# A minibinder for Sphingobacterium DinB, swap by swap

The starting design is an 89-residue helical minibinder that rests its first and third helices against the damage-inducible protein DinB from Sphingobacterium.

Target sequence: MKDFFKELLEYSTYYNRQLIDIINQNPSHISDRTMSLMSHILNAHHIWNCRIAGKKNLYAVWQNQPREHLLEIELANFRSSEDILEVYELDQIILYANIQGQQFERSVRDILFHIINHTTYHRAQIASDLKVNGLTPLLTDYIHYKR

Starting binder: DEEFEEDFKNQLRFFRNNPDFEFSEETKDMMDELMANPDLDDPAVREAMYKLYDFAELQYFDGKEEDVDEFMAEFDELLREVVEAADAQ

Binder Asp7, Asn10, Gln11, Phe14 and Phe15 in helix 1 gather around Trp62, on a target loop. In helix 3, binder Asp54 hydrogen-bonds to the target's Asn98–Gln100 loop, binder Glu57 forms a salt bridge with target Arg51, and binder Phe61 lies among target histidines.

All structures and outcomes here are computer predictions, not laboratory measurements. Each variant is compared with the reference, the best design up to that point, and its swaps are kept only where stated.

## F61L

Q: Does predicted binding rise after F61L?

A: No, it stays about flat. Binder Phe61 touches target His40, Val61, Trp62, His118 and His122, whereas leucine settles against target Ala44 and Trp48. The new hydrophobic contacts may offset the lost ones.

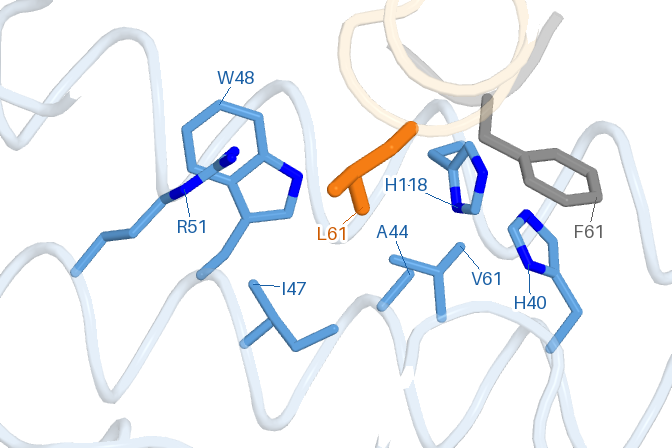
F61L (old side chain gray, new orange) among blue target residues including His40, Ala44 and Trp48. Here and below, any dashes link polar atoms that lie close in one sampled model; only those that persist from model to model count as bonds in the text.

## F61I

Q: What is the predicted binding outcome of F61I?

A: Essentially unchanged binding. Isoleucine keeps target His40 and reaches Ala44 and Trp48, suggesting that this pocket does not require an aromatic ring.

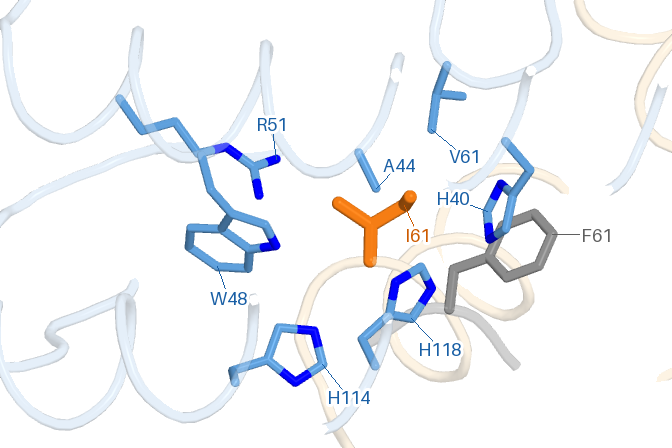
F61I with target His40, Ala44 and Trp48.

## D7I+F61H

Q: If we introduce D7I+F61H, should we expect improvement?

A: No, expect a steep decline, with no reliable placement on the target. Isoleucine cannot reproduce binder Asp7's hydrogen bonds to the backbone of target Trp62 and Gln63, and histidine brings polarity into the pocket. Either swap could be responsible.

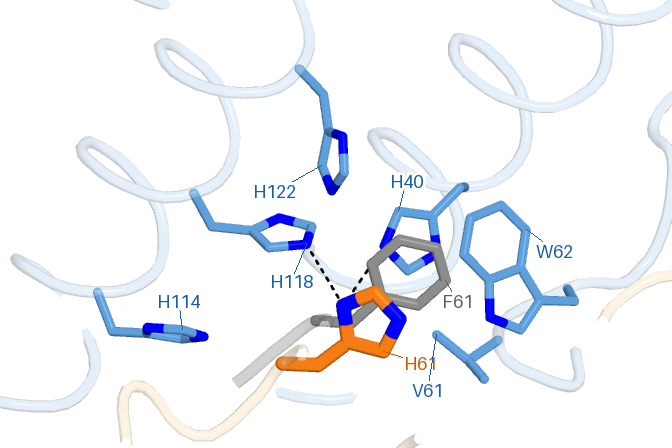
F61H with target His40, Trp62 and His122.

## F61M

Q: For predicted binding, is F61M an upgrade or a downgrade?

A: Neither; a sideways move. Flexible methionine gives up the ring's packing against histidines but fits against target Ala44, Ile47, Trp48 and Val61, apparently an even trade.

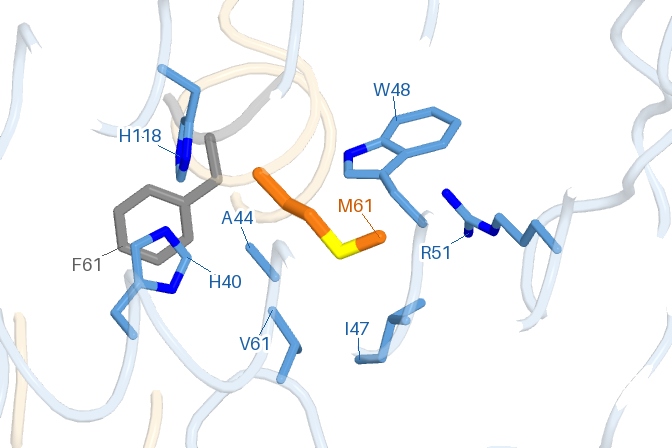
F61M with target Ala44, Ile47, Trp48 and Val61.

## N17M+D54N

Q: Does N17M+D54N improve or worsen predicted binding?

A: It improves it, and this variant becomes the reference. Binder Asn17 has no steady partner, while Met17 lies against target Asp32 and Arg33. Binder Asn54 keeps target Gln100 but releases Asn98 and Ile99.

The whole binder shifts: its Phe4 and Asp7 lose contacts, while its Asn18 and Asp20 gain hydrogen bonds to target Gln125 and Tyr121, respectively. Neither swap can be credited alone.

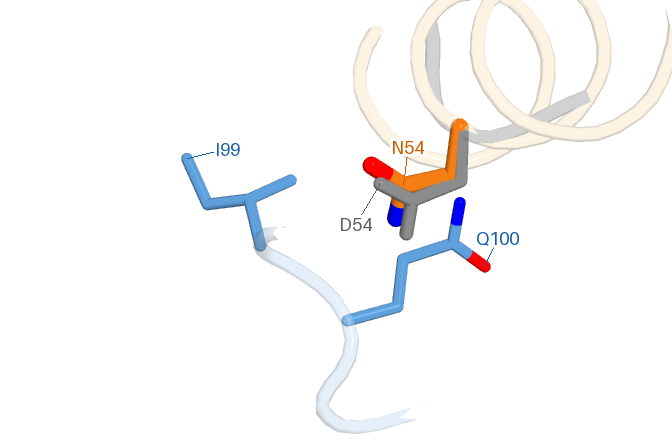
D54N with target Ile99 and Gln100, the old binder laid onto the new pose.

## Q11E+N18T

Q: Does computed binding rise after Q11E+N18T?

A: No, it falls sharply, and no convincing complex emerges. Binder Gln11 touches target Trp62, and binder Asn18 hydrogen-bonds to target Gln125. A charge beside the tryptophan may be costly, or threonine may miss the bond.

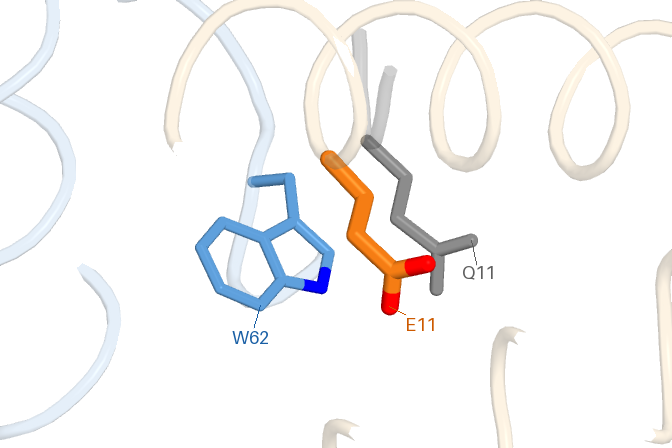
Q11E beside target Trp62.

## N10R+Y53F

Q: How would you characterise predicted binding after N10R+Y53F?

A: Severely impaired, with no dependable pose. Binder Asn10 and Tyr53 both touch target Trp62, and the asparagine also hydrogen-bonds to target Asn64. Arginine's bulk and charge, or the missing tyrosine hydroxyl, could disturb this cluster.

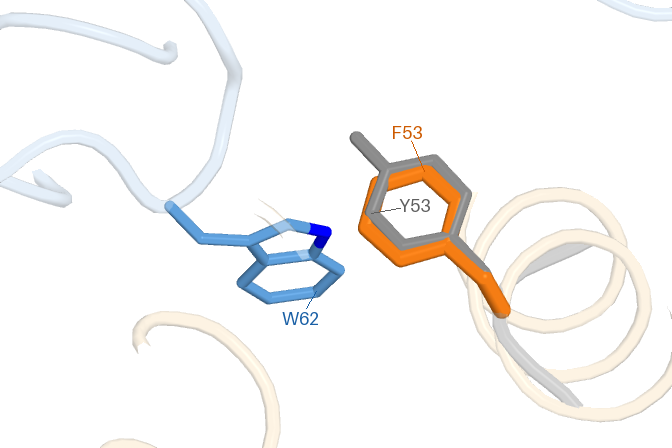
Y53F beside target Trp62, the variant laid onto the earlier pose.

## F61V

Q: Should we expect F61V to improve the binder?

A: No, expect a large decline and an uncertain pose. In the reference, binder Phe61 fills the space between target His40, Ala44, Ile47, Trp48 and Val61. Valine is probably too short, although the larger, tolerated replacements were tested before the pose shifted.

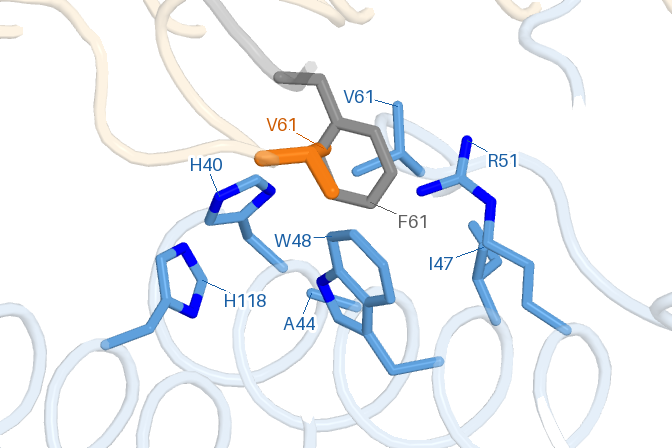
F61V with target His40, Ala44, Ile47 and Trp48.

## D20P+E57D

Q: Is D20P+E57D an upgrade or a downgrade for modelled binding?

A: A downgrade. Proline loses binder Asp20's hydrogen bonds to target Tyr121 and Gln125, and neighbouring loop residues also release that glutamine. Binder Asp57 replaces glancing contacts with a hydrogen bond to target Trp62, seemingly too little compensation.

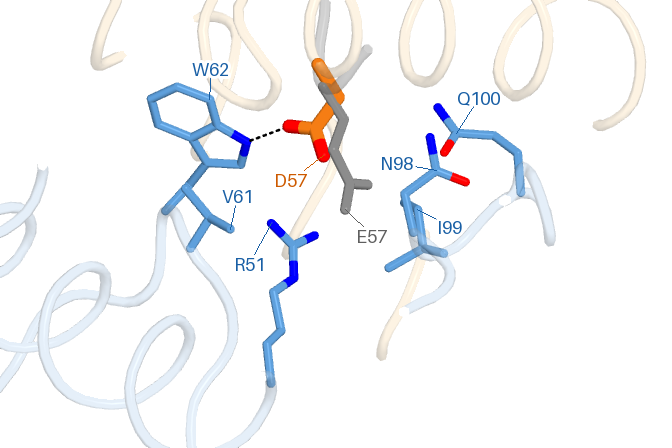
E57D with target Arg51, Trp62 and Asn98.

## D62N

Q: Can you tell whether D62N improves or worsens predicted binding?

A: It worsens it greatly, leaving no credible pose. Binder Asp62, in helix 3, forms a salt bridge with target Arg51, hydrogen-bonds to target Asn98 and touches target Phe104. Asparagine is similar in shape but neutral, so negative charge in this area appears to matter.

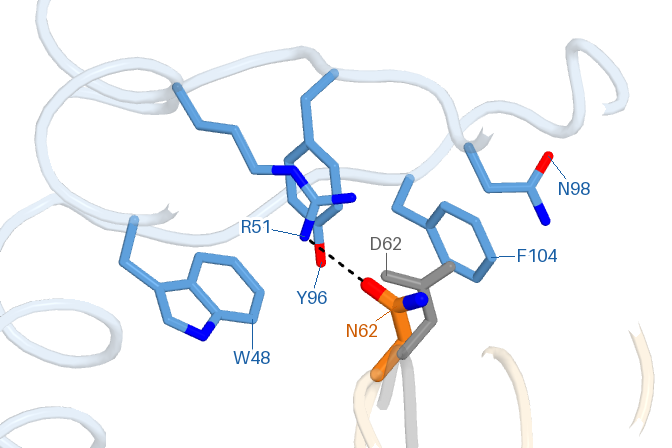
D62N with target Arg51, Asn98 and Phe104.

## L58Q

Q: Does modelled binding rise after L58Q?

A: No, it falls. Binder Leu58, in helix 3, leans on target Gln102 and Phe104. Glutamine hydrogen-bonds to the former but loses the latter, suggesting that hydrophobic packing is worth more here.

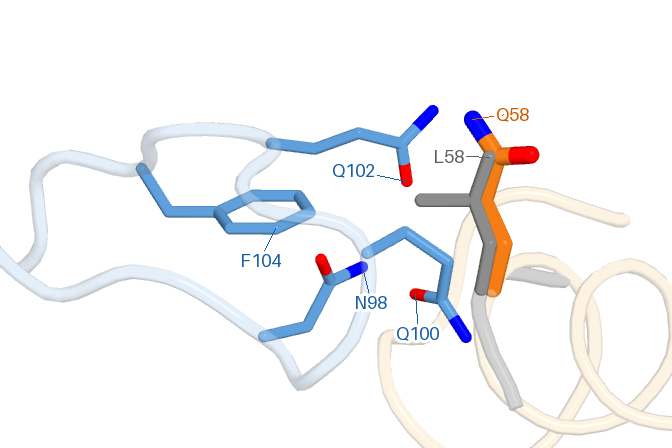
L58Q with target Gln102 and Phe104.

## E65M+E77R

Q: What is the computed binding outcome of E65M+E77R?

A: Improved binding, and both swaps enter the reference. Binder positions 65, in a loop, and 77, in helix 4, make no lasting target contact before or after. The contacts do not explain this gain.

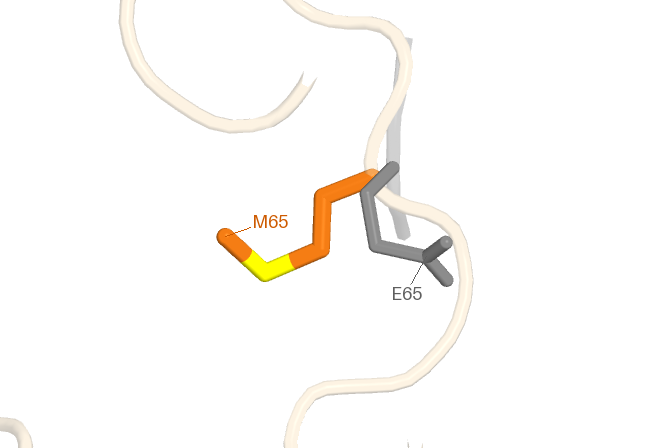
E65M, with no target residue close enough to draw.

## D69E

Q: If we introduce D69E, should we expect a better binder?

A: No, expect no meaningful change. This helix 4 swap preserves the charge, and neither side chain steadily engages the target.

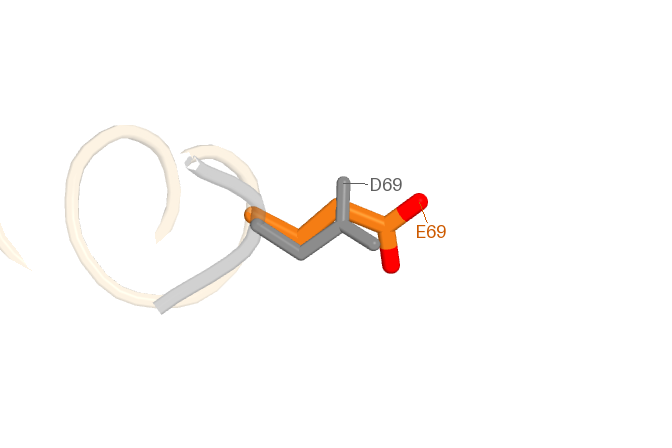
D69E, with no target residue within drawing range.

## D20Y+D62Q

Q: Does D20Y+D62Q upgrade or downgrade predicted binding?

A: It is a major downgrade, without a trustworthy pose. The binder loses the carboxylate that bonds to target Tyr121 and Gln125, along with the one paired with target Arg51. Their effects cannot be separated.

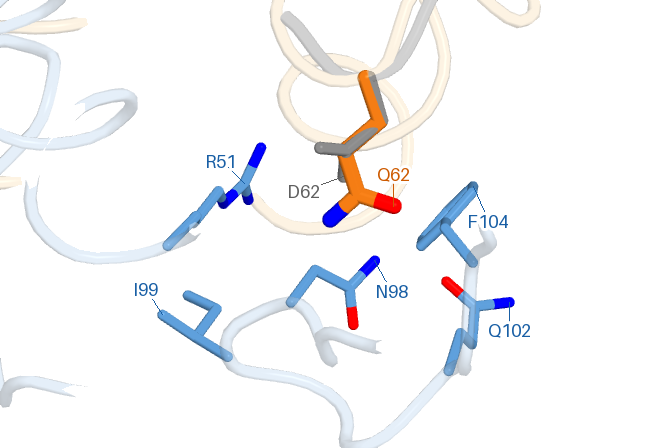
D62Q with target Arg51, Asn98 and Phe104, the variant laid onto the earlier pose.

## Q11R+D62E

Q: Does Q11R+D62E improve or worsen computed binding?

A: It worsens it sharply, and the placement becomes unreliable. Glutamate keeps binder Asp62's charge, but its extra length may misalign it with target Arg51 and Asn98. Alternatively, charged binder Arg11 may sit poorly beside target Trp62.

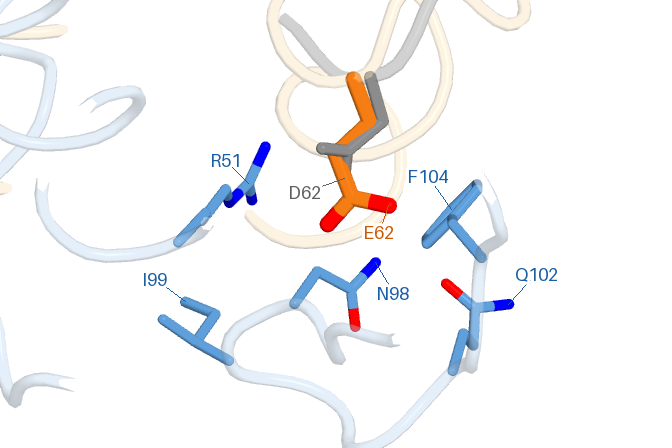
D62E with target Arg51, Asn98 and Phe104, the variant laid onto the earlier pose.

## Q11M

Q: Is binding predicted to rise after Q11M?

A: Yes, it rises, and the swap joins the reference. Like glutamine, binder Met11 touches target Trp62, although binder Tyr60 now loses contact with that ring. An uncharged, nonpolar chain plausibly suits the tryptophan's broad surface better than an amide.

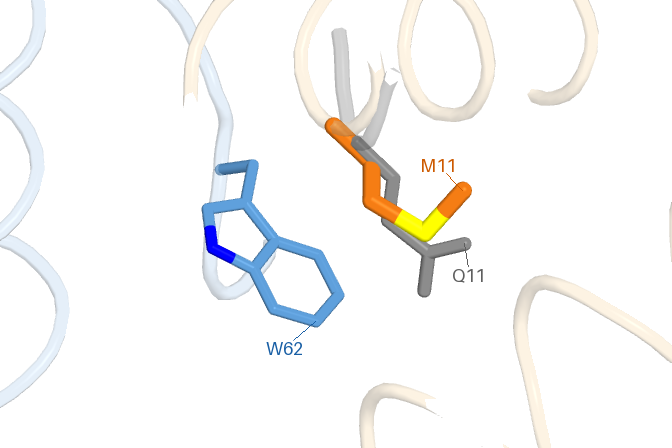
Q11M beside target Trp62.

## Y60M

Q: How does modelled binding fare with Y60M?

A: It is impaired. Binder Tyr60, in helix 3, hydrogen-bonds to target His122, whereas methionine rests against target His40 and Trp62. Binder Phe61 also loses target His40, so both the missing bond and disturbed packing may contribute.

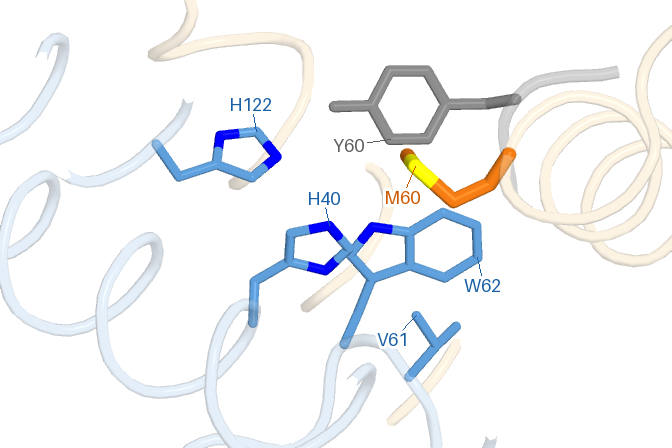
Y60M with target His40, Trp62 and His122.

## D62N+K64E

Q: Should we expect improvement from D62N+K64E?

A: Yes, improvement is expected, and this variant becomes the reference. Binder Asn62 holds target Arg51 by a hydrogen bond in place of the salt bridge, while binder Glu57 gains a salt bridge to that arginine and a hydrogen bond to target Asn98. Binder loop position 64 touches target Phe104 before and after.

D62N alone fares badly on an earlier reference. Binder Glu64 may restore local negative charge, but the swaps kept in between could also matter.

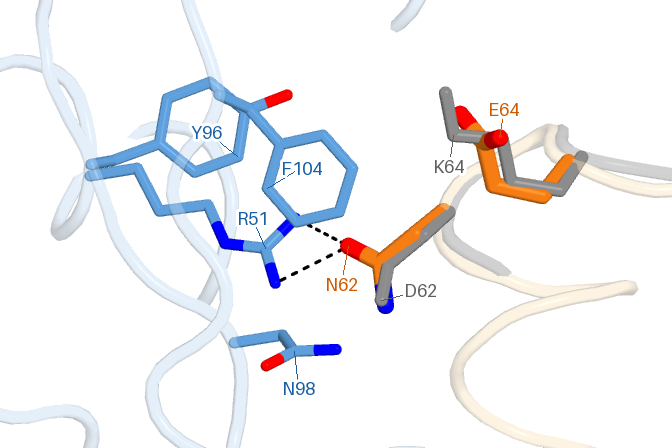
D62N+K64E with target Arg51, Tyr96, Asn98 and Phe104.

## N18H+Y60Q

Q: For computed binding, is N18H+Y60Q an upgrade or a downgrade?

A: A large downgrade. Binder position 18 only grazes the target either way, and binder Gln60 loses the tyrosine's faint contacts with target His40, Trp62 and His122. These small changes explain little, though binder Glu57 also releases target Trp62 and Asn98, which may contribute.

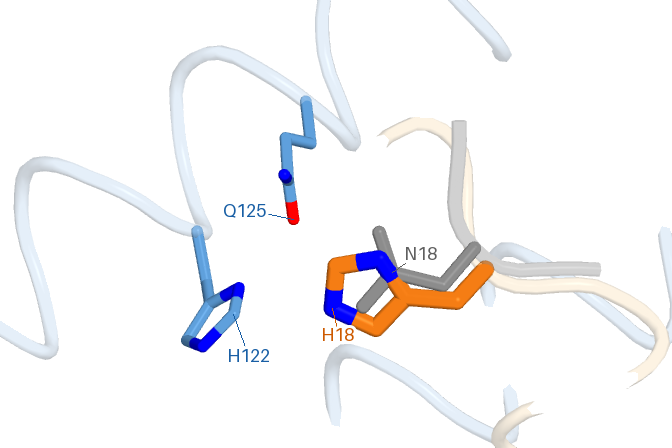
N18H with target His122 and Gln125.

## What this target wants

The best design carries Q11M+N17M+D54N+D62N+K64E+E65M+E77R. Its interface is confidently modelled, and it is predicted to bind far better than the start.

Final binder: DEEFEEDFKNMLRFFRMNPDFEFSEETKDMMDELMANPDLDDPAVREAMYKLYNFAELQYFNGEMEDVDEFMAEFDRLLREVVEAADAQ

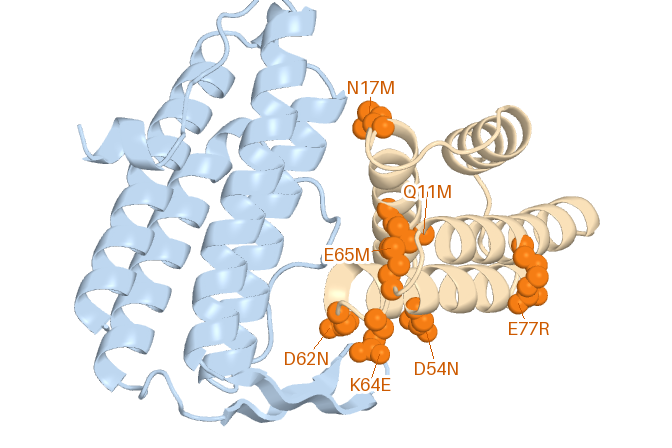
The final complex, with the target pale blue, the binder pale orange and side chains that differ from the start as orange spheres.

The predictions favor a largely nonpolar collar around target Trp62, formed by binder Met11, Phe14, Phe15 and Tyr53 together with Asn10. They favor a sizeable hydrophobic side chain at binder position 61, for the pocket by target His40 and Trp48, and leucine at 58 against target Phe104.

Around this core, they favor binder Asp20 bonding to target Tyr121 and Gln125, tyrosine at binder position 60, and an acidic partner for target Arg51, finally supplied by binder Glu57 with Asn62 alongside. Binder Met17, against target Arg33, and Asn54, against target Gln100, are supported only as a pair, as are the non-contacting binder Met65 and Arg77.

In the binder, the predictions disfavor valine at 61, glutamine at 58, methionine at 60 and neutralising 62 with no compensating change. Charge at 11 and replacements at 18 or 20 also look risky, though that evidence comes only from paired swaps.